# Tuning an antibody Fv against a DksA C4-type domain-containing protein

The starting design was an antibody Fv that could not be placed with confidence anywhere on its target, a DksA C4-type domain-containing protein (possibly just one domain of it).

Target sequence: MLKDSIAQADKARLEWMLQQVEDHVARLREERSRLAPDSLEWGWVDEALFEARSLRRNLRTALRMAGSLFECERCGAIHNPEWVAAYGLRCDAECDGRLREVEV

Starting heavy and light chains: VH: QVQLVESGGGSVQPGRSLRLSCEASGFIFRLNAMHWVRQPPGKGLEWVSSISVLGDTTAYADSVKGRFTISRDNARNSLYLQMNSLRLEDTAFYYCAKLPANAISGENGEDYWGQGTLVTVSS VL: QSVLTQPPSASGTPGQRVTISCSGSSSNIGKNPVYWYQQLPGTAPKLLIYRNDKRPSGVPDRFSGSRSGTSASLAISGLRSEDEADYYCAALDSSLNLGWVFGTGTKVTVL

Here is the predicted structure of the unmutated complex.
């Protein structure tokens, strides 16, 4: 019922959901490309595309959390993949520990 | 409500063994490194042992190394301390604890402690 | 093996400022943040200061901490009778992964 429920129980389901949203984004992009930019229909599809892309971003974030976390060898702190992408396999400025991937 | 509940303390003679248990609730046990800290009656705190989230890294104070073994069962939210070859100086309250991390991320200003279980080693 | 050295006691009257020193080494306080614990009689320790100078929610701002070199200090300003307790510093020690060291403890008495 916390982050670990999302990370463990639902990875395959999250991957399936992401694929559905990717397909939806592709369809909306194609539909928008066929509409006049000043039409009401273009505006409706553009709004739907914005929302679909927002959901895609959220699902990609959830999949990163579901598949990988990183534990500091020195202090035991848990970091997400976004931290590692930003700062590497280092804990932070006040800890010289190195991070290792843990599956959770 | 976070709880850490220790059990398994008692009185034993030198050279005997005890096994302490700690049951955790109210936080995600498997994502936290865990610790044993002891306090002889009327004296100060002494770190005893720590274990990583996966249980594959352990650390021990020199005073207990080779005699004590920390372990965890993440499916049961449980932490253990096997204490062999007990000595008079092992007499203490033993606390199960989640100690703070060094990292800035999140609200790492919280730790959790149990109420302790008393181990008495006497002849 | 390693221990952080604290004075065994400190005292003050209500309203005064009391400081508690904590002396360590390059492998603990010299490399790692310091944590302070308050322990009231008959209870488990409570975290008072984390990462040198930060207070958990609910800890009054009259408690403050600092770290310099291999030493740390806890200050209690505006001393109150409820501050009568044992105080411990603590830090990770980089000679071990997940290894901790605690201070010898300081009993604070309010006169």
């Amino acid at each position: 019922m916390l982050k670990d429920s999302i990370a463990q129980a639902d990875k395959a389901r999250l991957e399936w959901m992401l694929q559905q949203v990717e397909d939806h984004v592709a369809r909306l992009r194609e539909e928008r490309s066929r509409l006049a930019p000043d039409s009401l229909e273009w505006g409706w599809v553009d709004e739907a595309l914005f929302e679909a892309r927002s959901l895609r971003r959220n699902l990609r974030t959830a999949l990163r959390m579901a598949g990988s976390l990183f534990e500091c060898e020195r202090c035991g702190a848990i970091h997400n993949p976004e931290w590692v992408a930003a700062y590497g396999l280092r804990c932070d400025a006040e800890c010289d520990g190195r991070l290792r991937e843990v599956e959770v | 409500q976070v709880q850490l509940v220790e059990s398994g303390g008692g009185s034993v003679q030198p050279g005997r063994s005890l096994r302490l248990s700690c049951e955790a609730s109210g936080f995600i046990f498997r994502l936290n490194a865990m610790h044993w800290v002891r306090q002889p009656p009327g004296k100060g705190l002494e770190w005893v042992s720590s274990i990583s989230v996966l249980g594959d890294t352990t650390a021990y104070a020199d005073s207990v190394k080779g005699r004590f073994t920390i372990s965890r069962d993440n499916a049961r939210n449980s932490l253990y301390l096997q204490m062999n070859s007990l000595r008079l100086e092992d007499t203490a309250f033993y606390y199960c604890a989640k100690l703070p991390a060094n990292a800035i991320s999140g609200e790492n200003g919280e730790d959790y402690w149990g109420q302790g279980t008393l181990v008495t080693v006497s002849s | 093996q390693s221990v952080l050295t604290q004075p065994p006691s400190a005292s003050g009257t209500p309203g005064q400022r009391v400081t508690i020193s904590c002396s360590g080494s390059s492998s603990n306080i010299g490399k790692n943040p310091v944590y302070w614990y308050q322990q009231l009689p008959g209870t488990a320790p409570k975290l008072l200061i984390y990462r040198n100078d930060k207070r958990p929610s609910g800890v009054p701002d009259r408690f403050s901490g600092s770290r310099s070199g291999t030493s740390a200090s806890l200050a209690i300003s505006g001393l109150r009778s409820e501050d009568e307790a044992d105080y411990y510093c603590a830090a990770l020690d980089s000679s071990l992964n997940l290894g901790w060291v605690f201070g010898t403890g300081t009993k604070v008495t309010v006169l």

All structures and affinity changes here were computed, with nothing measured. Numbering runs sequentially along each chain, and antibody residues are marked heavy or light.

## 1. Light N97S and L98G

Light N97S with L98G was expected to reduce affinity, so the starting design remained the incumbent, or best so far. Both mutations shrank CDR-L3 side chains. Neither design had a reliable pose, leaving no contacts to explain the loss.

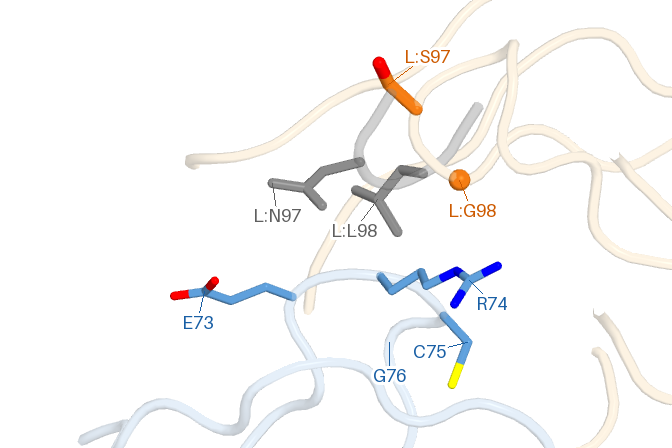
Light N97S and L98G near target Glu73, Arg74, Cys75 and Gly76, with old side chains gray, new ones orange and target residues blue. Dashes in these pictures mark polar contacts in a single prediction; only those that persist from model to model count as bonds in the text.

## 2. Heavy G109H and E110K

Heavy G109H and E110K, in CDR-H3, were expected to enhance affinity and were carried forward. The Fv now had a credible pose, though neither new residue touched the target consistently. Replacing an acid with a base may have suited this glutamate-rich target, but no direct contact accounted for the gain.

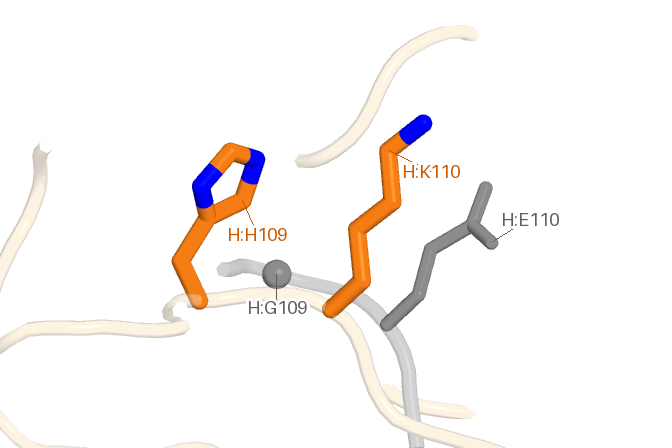
Heavy G109H and E110K, with no target residue near enough to draw.

## 3. Heavy I28F and light P33H

Pairing heavy I28F with light P33H lowered predicted affinity, and the incumbent stayed. Heavy Ile28 in CDR-H1 had lacked a steady partner, while light Pro33 in CDR-L1 had rested against target Glu94. The mutant's placement became uncertain. Losing proline's rigidity might have unsettled its loop, although the two effects could not be separated.

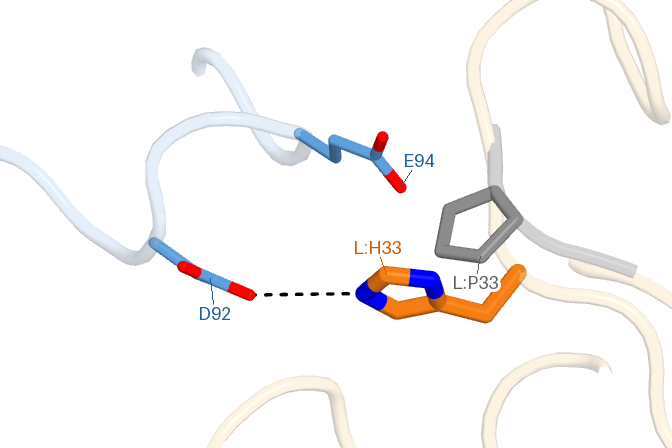
Light P33H beside target Asp92 and Glu94.

## 4. Heavy V53F and N102A

Heavy V53F plus N102A was expected to reduce affinity sharply and was discarded. In CDR-H2, heavy Val53 had fitted against target Glu71 and Val102, with a backbone hydrogen bond to Glu71. Heavy Asn102 in CDR-H3 had lain against target Cys75 and Cys95. No dependable pose survived, perhaps because phenylalanine crowded one site, alanine underfilled the other, or both.

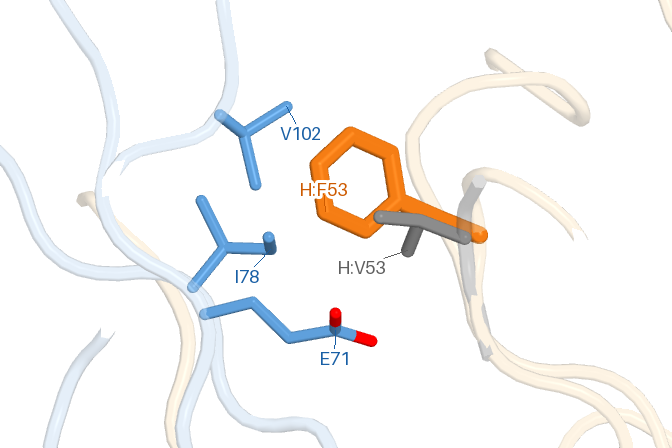
Heavy V53F laid onto the earlier pose, with target Glu71, Ile78 and Val102.

## 5. Heavy R30L and light P33H

A large drop in affinity was predicted for heavy R30L with light P33H, so neither was kept. Heavy Arg30 in CDR-H1 had no stable contact to lose, whereas light Pro33 had touched target Glu94. The pose again became unreliable. That made P33H the common suspect, though it was not tested alone.

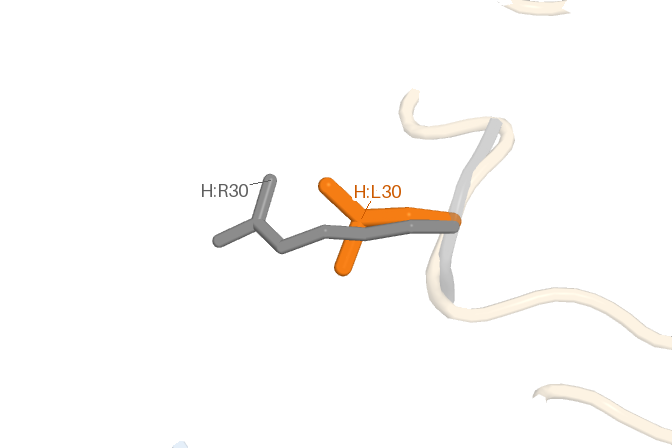
Heavy R30L laid onto the earlier pose, with no target residue close enough to show.

## 6. Light K31R and L92Y

Light K31R and L92Y were expected to enhance affinity, giving a new incumbent. In CDR-L1, light Lys31 had only grazed target Glu94 and Asp96. Arginine formed a salt bridge with Asp96, despite approaching the similarly charged target Arg74.

In CDR-L3, light Leu92 had contacted target Cys75. Tyrosine retained that contact, leaned on Arg74 and hydrogen-bonded to the Cys75 backbone, which a leucine side chain cannot do. Together these gains apparently outweighed the contacts that light Ser94 and Asn97 lost with target Arg74.

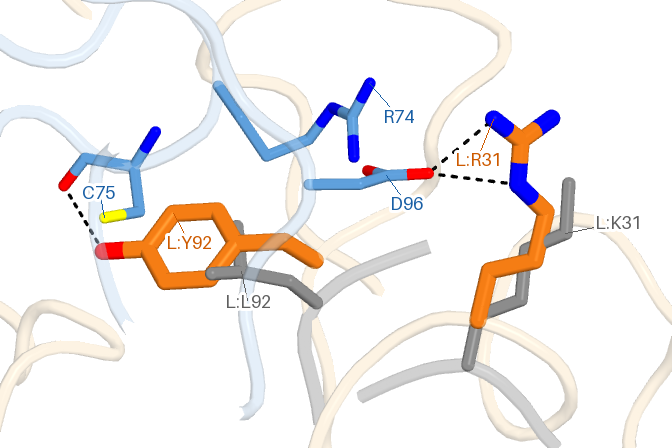
Light K31R and L92Y with target Arg74, Cys75 and Asp96.

## 7. Heavy G26R and I28F

Predicted affinity rose with heavy G26R and I28F, and both were retained. Neither original CDR-H1 residue had engaged the target steadily. Heavy Arg26 now lay against target Leu28 and formed a salt bridge with Glu31. Heavy Phe28 settled among target Met17, Gln20, Val21, His24 and Leu55, a helical patch offering nonpolar surface for a ring.

Heavy Gln1 also reached target Trp44, and heavy Arg30 and Leu31 reached Met17. Heavy Val53 lost target Val102, while light Arg31 escaped its close approach to Arg74. I28F had also appeared in losing mutant 3, so its partner mutation or background probably mattered.

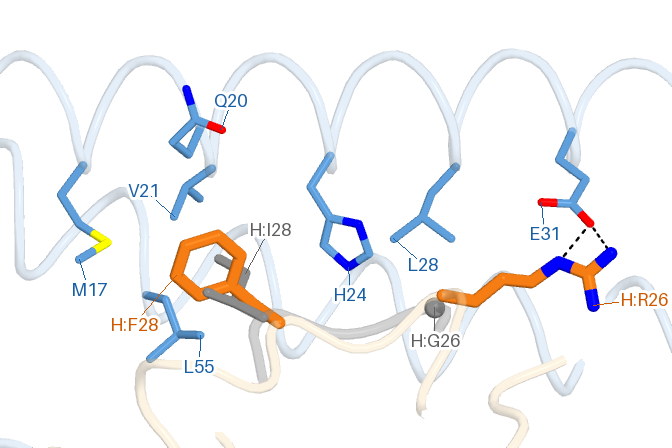
Heavy G26R and I28F, with the old binder laid onto the new pose, beside target Met17, Gln20, Val21, His24, Leu28, Glu31 and Leu55.

## 8. Heavy G106H and light P33Y

Heavy G106H with light P33Y was expected to reduce affinity greatly, leaving the incumbent in place. Heavy Gly106 in CDR-H3 had brushed target Ser54 and Arg57. Histidine made hydrogen bonds with Ser54, Ile78 and His79, and light Tyr33 preserved proline's contact with target Glu94.

Elsewhere, heavy Lys98, Ile104 and Ser105 gained partners, but heavy Gln1, Glu107 and Asn108 lost their contacts with target Trp44, Glu51 and Ala77, respectively. This exchange did not explain so large a loss. Replacing glycine or proline may have strained a loop.

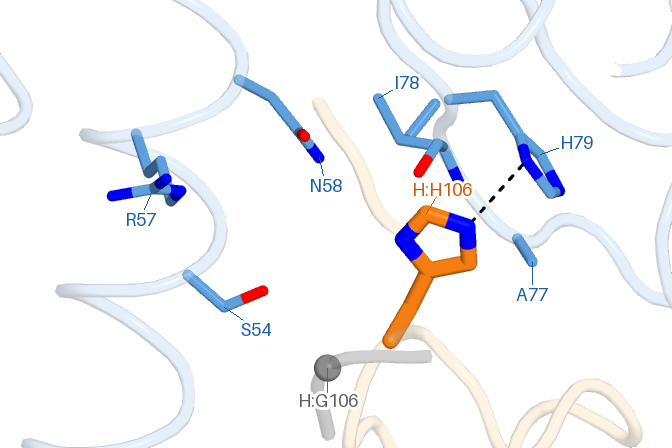
Heavy G106H among target Ser54, Arg57, Asn58, Ala77, Ile78 and His79.

## 9. Heavy L54Q and light D93K

Affinity was predicted to fall steeply with heavy L54Q and light D93K, and the pair was dropped. Heavy Leu54 in CDR-H2 had sat against target Val102 and Glu103, while light Asp93 in CDR-L3 had skimmed Arg74. The mutant could not be placed reliably. Glutamine may have weakened a hydrophobic contact, and lysine may have repelled target Arg74.

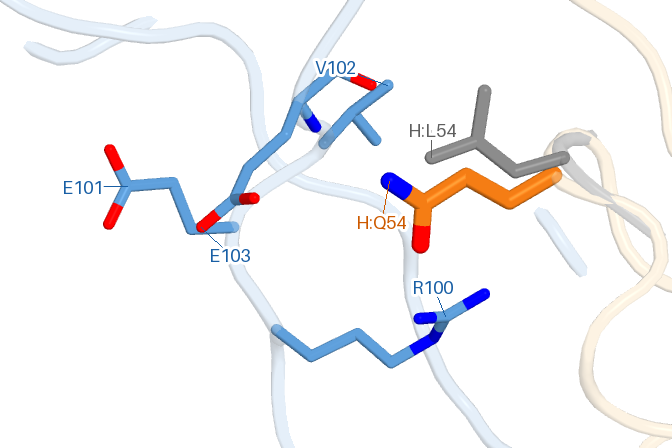
Heavy L54Q laid onto the earlier pose, near target Arg100, Glu101, Val102 and Glu103.

## 10. Heavy E107D and light Y92L

Heavy E107D and the reversion light Y92L were expected to reduce affinity and were not adopted. Shortened to aspartate, heavy residue 107 in CDR-H3 kept target Phe50 but lost Glu51. Light Leu92 still touched target Cys75, without tyrosine's hydrogen bond or its Arg74 contact.

Light Arg51 and Arg67 also lost salt bridges to target Asp92 and Glu94, and light Ser94 lost a backbone hydrogen bond to Arg74. Gains at heavy Lys98 and Ile104 apparently did not compensate. The result fitted a useful role for tyrosine without isolating it.

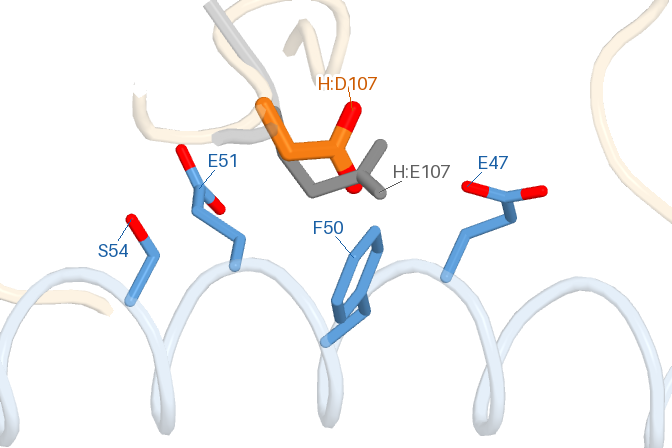
Heavy E107D with target Glu47, Phe50, Glu51 and Ser54.

## 11. Heavy D56F and A101V

Heavy D56F with A101V cut predicted affinity severely, so the incumbent held. Heavy Asp56 in CDR-H2 had formed a salt bridge with target Arg100, and heavy Ala101 in CDR-H3 had nestled against Cys75 and Ala77. The mutant had no trustworthy pose. Phenylalanine could not replace the charge pair, and branched valine may have been too bulky for alanine's space.

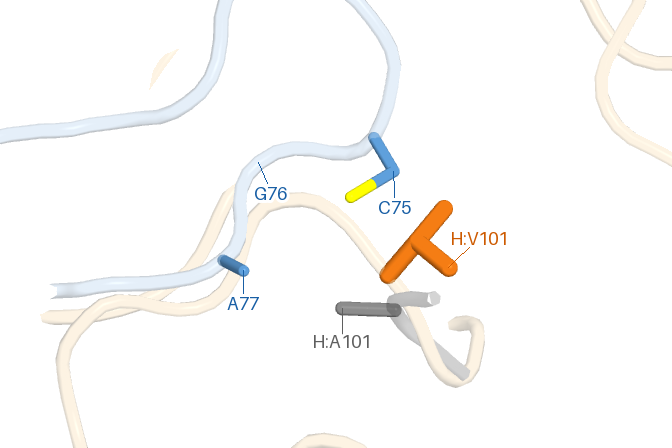
Heavy A101V laid onto the earlier pose, beside target Cys75, Gly76 and Ala77.

## 12. Heavy Y112A and light N32Q

The mutant carrying heavy Y112A and light N32Q was expected to reduce affinity and was set aside. Heavy Tyr112 in CDR-H3 had touched and hydrogen-bonded to target Glu51, whereas alanine made no lasting contact.

In CDR-L1, light Asn32 had been only marginally engaged. The longer glutamine met target Arg74 and hydrogen-bonded to Asp96. Heavy Ile104 gained a backbone bond to target Asp92, but light Ser94 lost its bond to Arg74. Removing the tyrosine plausibly cost more than the additions returned.

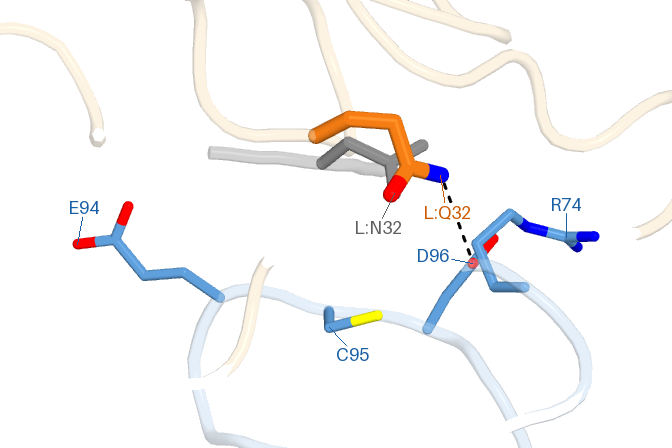
Light N32Q near target Arg74, Glu94, Cys95 and Asp96.

## 13. Heavy R30L and S105V

Heavy R30L and S105V were expected to enhance affinity and joined the incumbent. Heavy Arg30 had lain against target Trp16 and Met17, and leucine met Trp16 and Gln20. Heavy Ser105 had lacked a steady partner, but valine contacted target Trp83 and bonded through its backbone to Asp92. Both mutations put nonpolar side chains beside tryptophans, a plausible source of the gain.

Heavy Lys98 gained a salt bridge to target Glu51, and heavy Ile104 engaged Asp92 and Glu94. Heavy Glu107 and Tyr112 lost packing against Glu51, as did light Pro33 against Glu94. Unlike in mutant 5, R30L came without P33H, at a position already touching the target.

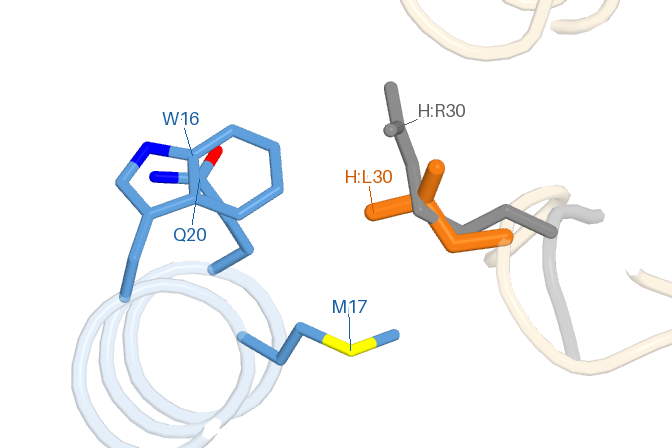
Heavy R30L with target Trp16, Met17 and Gln20.

## 14. Heavy F27H and A33K

Much weaker affinity was predicted for heavy F27H with A33K, and both were rejected. In CDR-H1, heavy Phe27 had made only glancing contact with target His24, and heavy Ala33 with Glu71 and Gly76. Even so, the pose became uncertain. Phenylalanine may have supported the loop internally, or lysine may not have fitted.

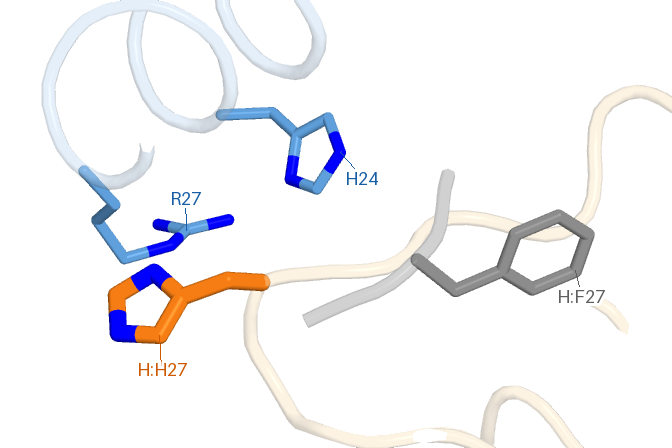
Heavy F27H laid onto the earlier pose, near target His24 and Arg27.

## 15. Heavy L54M and light S57A

Heavy L54M with light S57A was expected to enhance affinity and became the incumbent. Heavy Met54 kept leucine's contact with target Val102 and exchanged Glu103 for Val104, a likely better match for a flexible hydrophobic chain. Neighbouring heavy Val53 gained target Ile78.

In CDR-L2, light Ala57 preserved serine's packing and backbone hydrogen bond with target Glu47, adding contact with Gly43 and a backbone bond to Trp44. Either mutation could have driven the improvement.

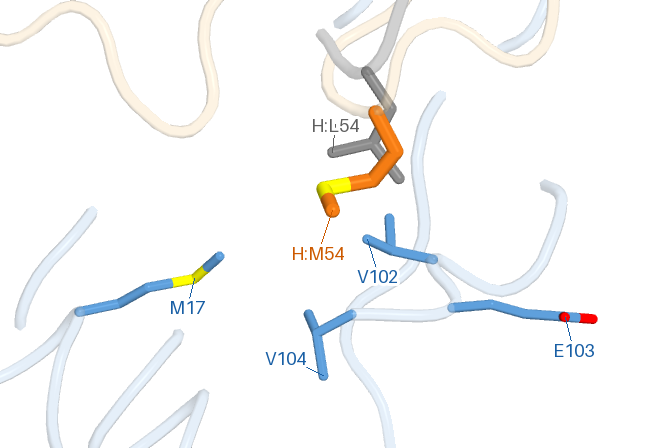
Heavy L54M with target Met17, Val102, Glu103 and Val104.

## The resulting design and what the target favored

Mutant 15 was the best overall, with far higher predicted affinity than the start and a confidently modelled interface. It carried heavy G26R, I28F, R30L, L54M, S105V, G109H and E110K, plus light K31R, S57A and L92Y.

Final sequences: VH: QVQLVESGGGSVQPGRSLRLSCEASRFFFLLNAMHWVRQPPGKGLEWVSSISVMGDTTAYADSVKGRFTISRDNARNSLYLQMNSLRLEDTAFYYCAKLPANAIVGENHKDYWGQGTLVTVSS VL: QSVLTQPPSASGTPGQRVTISCSGSSSNIGRNPVYWYQQLPGTAPKLLIYRNDKRPAGVPDRFSGSRSGTSASLAISGLRSEDEADYYCAAYDSSLNLGWVFGTGTKVTVL

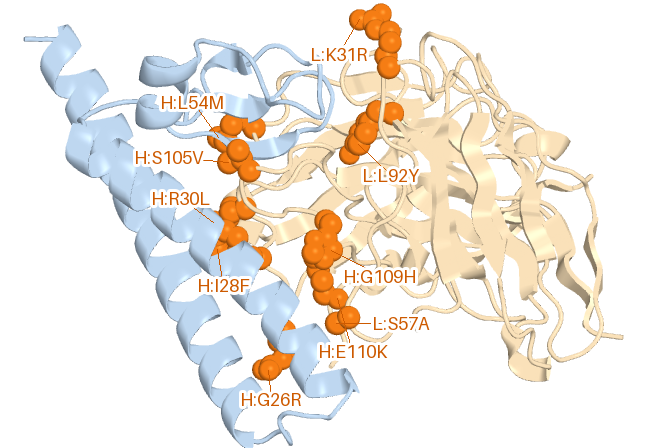
The whole final complex, with the target pale blue, the binder pale orange and side chains that differ from the start as orange spheres.

The predictions favored hydrophobic heavy-chain residues on the target's nonpolar patches: an aromatic at 28 by Val21 and Leu55, leucines at 30 and 31 by Trp16 and Met17, valine at 105 by Trp83, and valine and methionine at 53 and 54 by Val102.

They also favored complementary charges, with heavy Asp56 opposite target Arg100, light Arg31 opposite Asp96, and heavy Lys98, His109 and Lys110 around Glu47 and Glu51. The earlier salt bridge from heavy Arg26 was not among the final contacts. Target Cys75 was best served by compact heavy Ala101 and Asn102 and a hydrogen-bonding aromatic at light 92.

Because mutations came in pairs, the warnings remained tentative. The predictions disfavored mutants that added bulk at heavy 33, 53, 101 or 106, made heavy 54 polar, removed the acids at heavy 56 or light 93, or replaced light Pro33, heavy Phe27 or heavy Tyr112.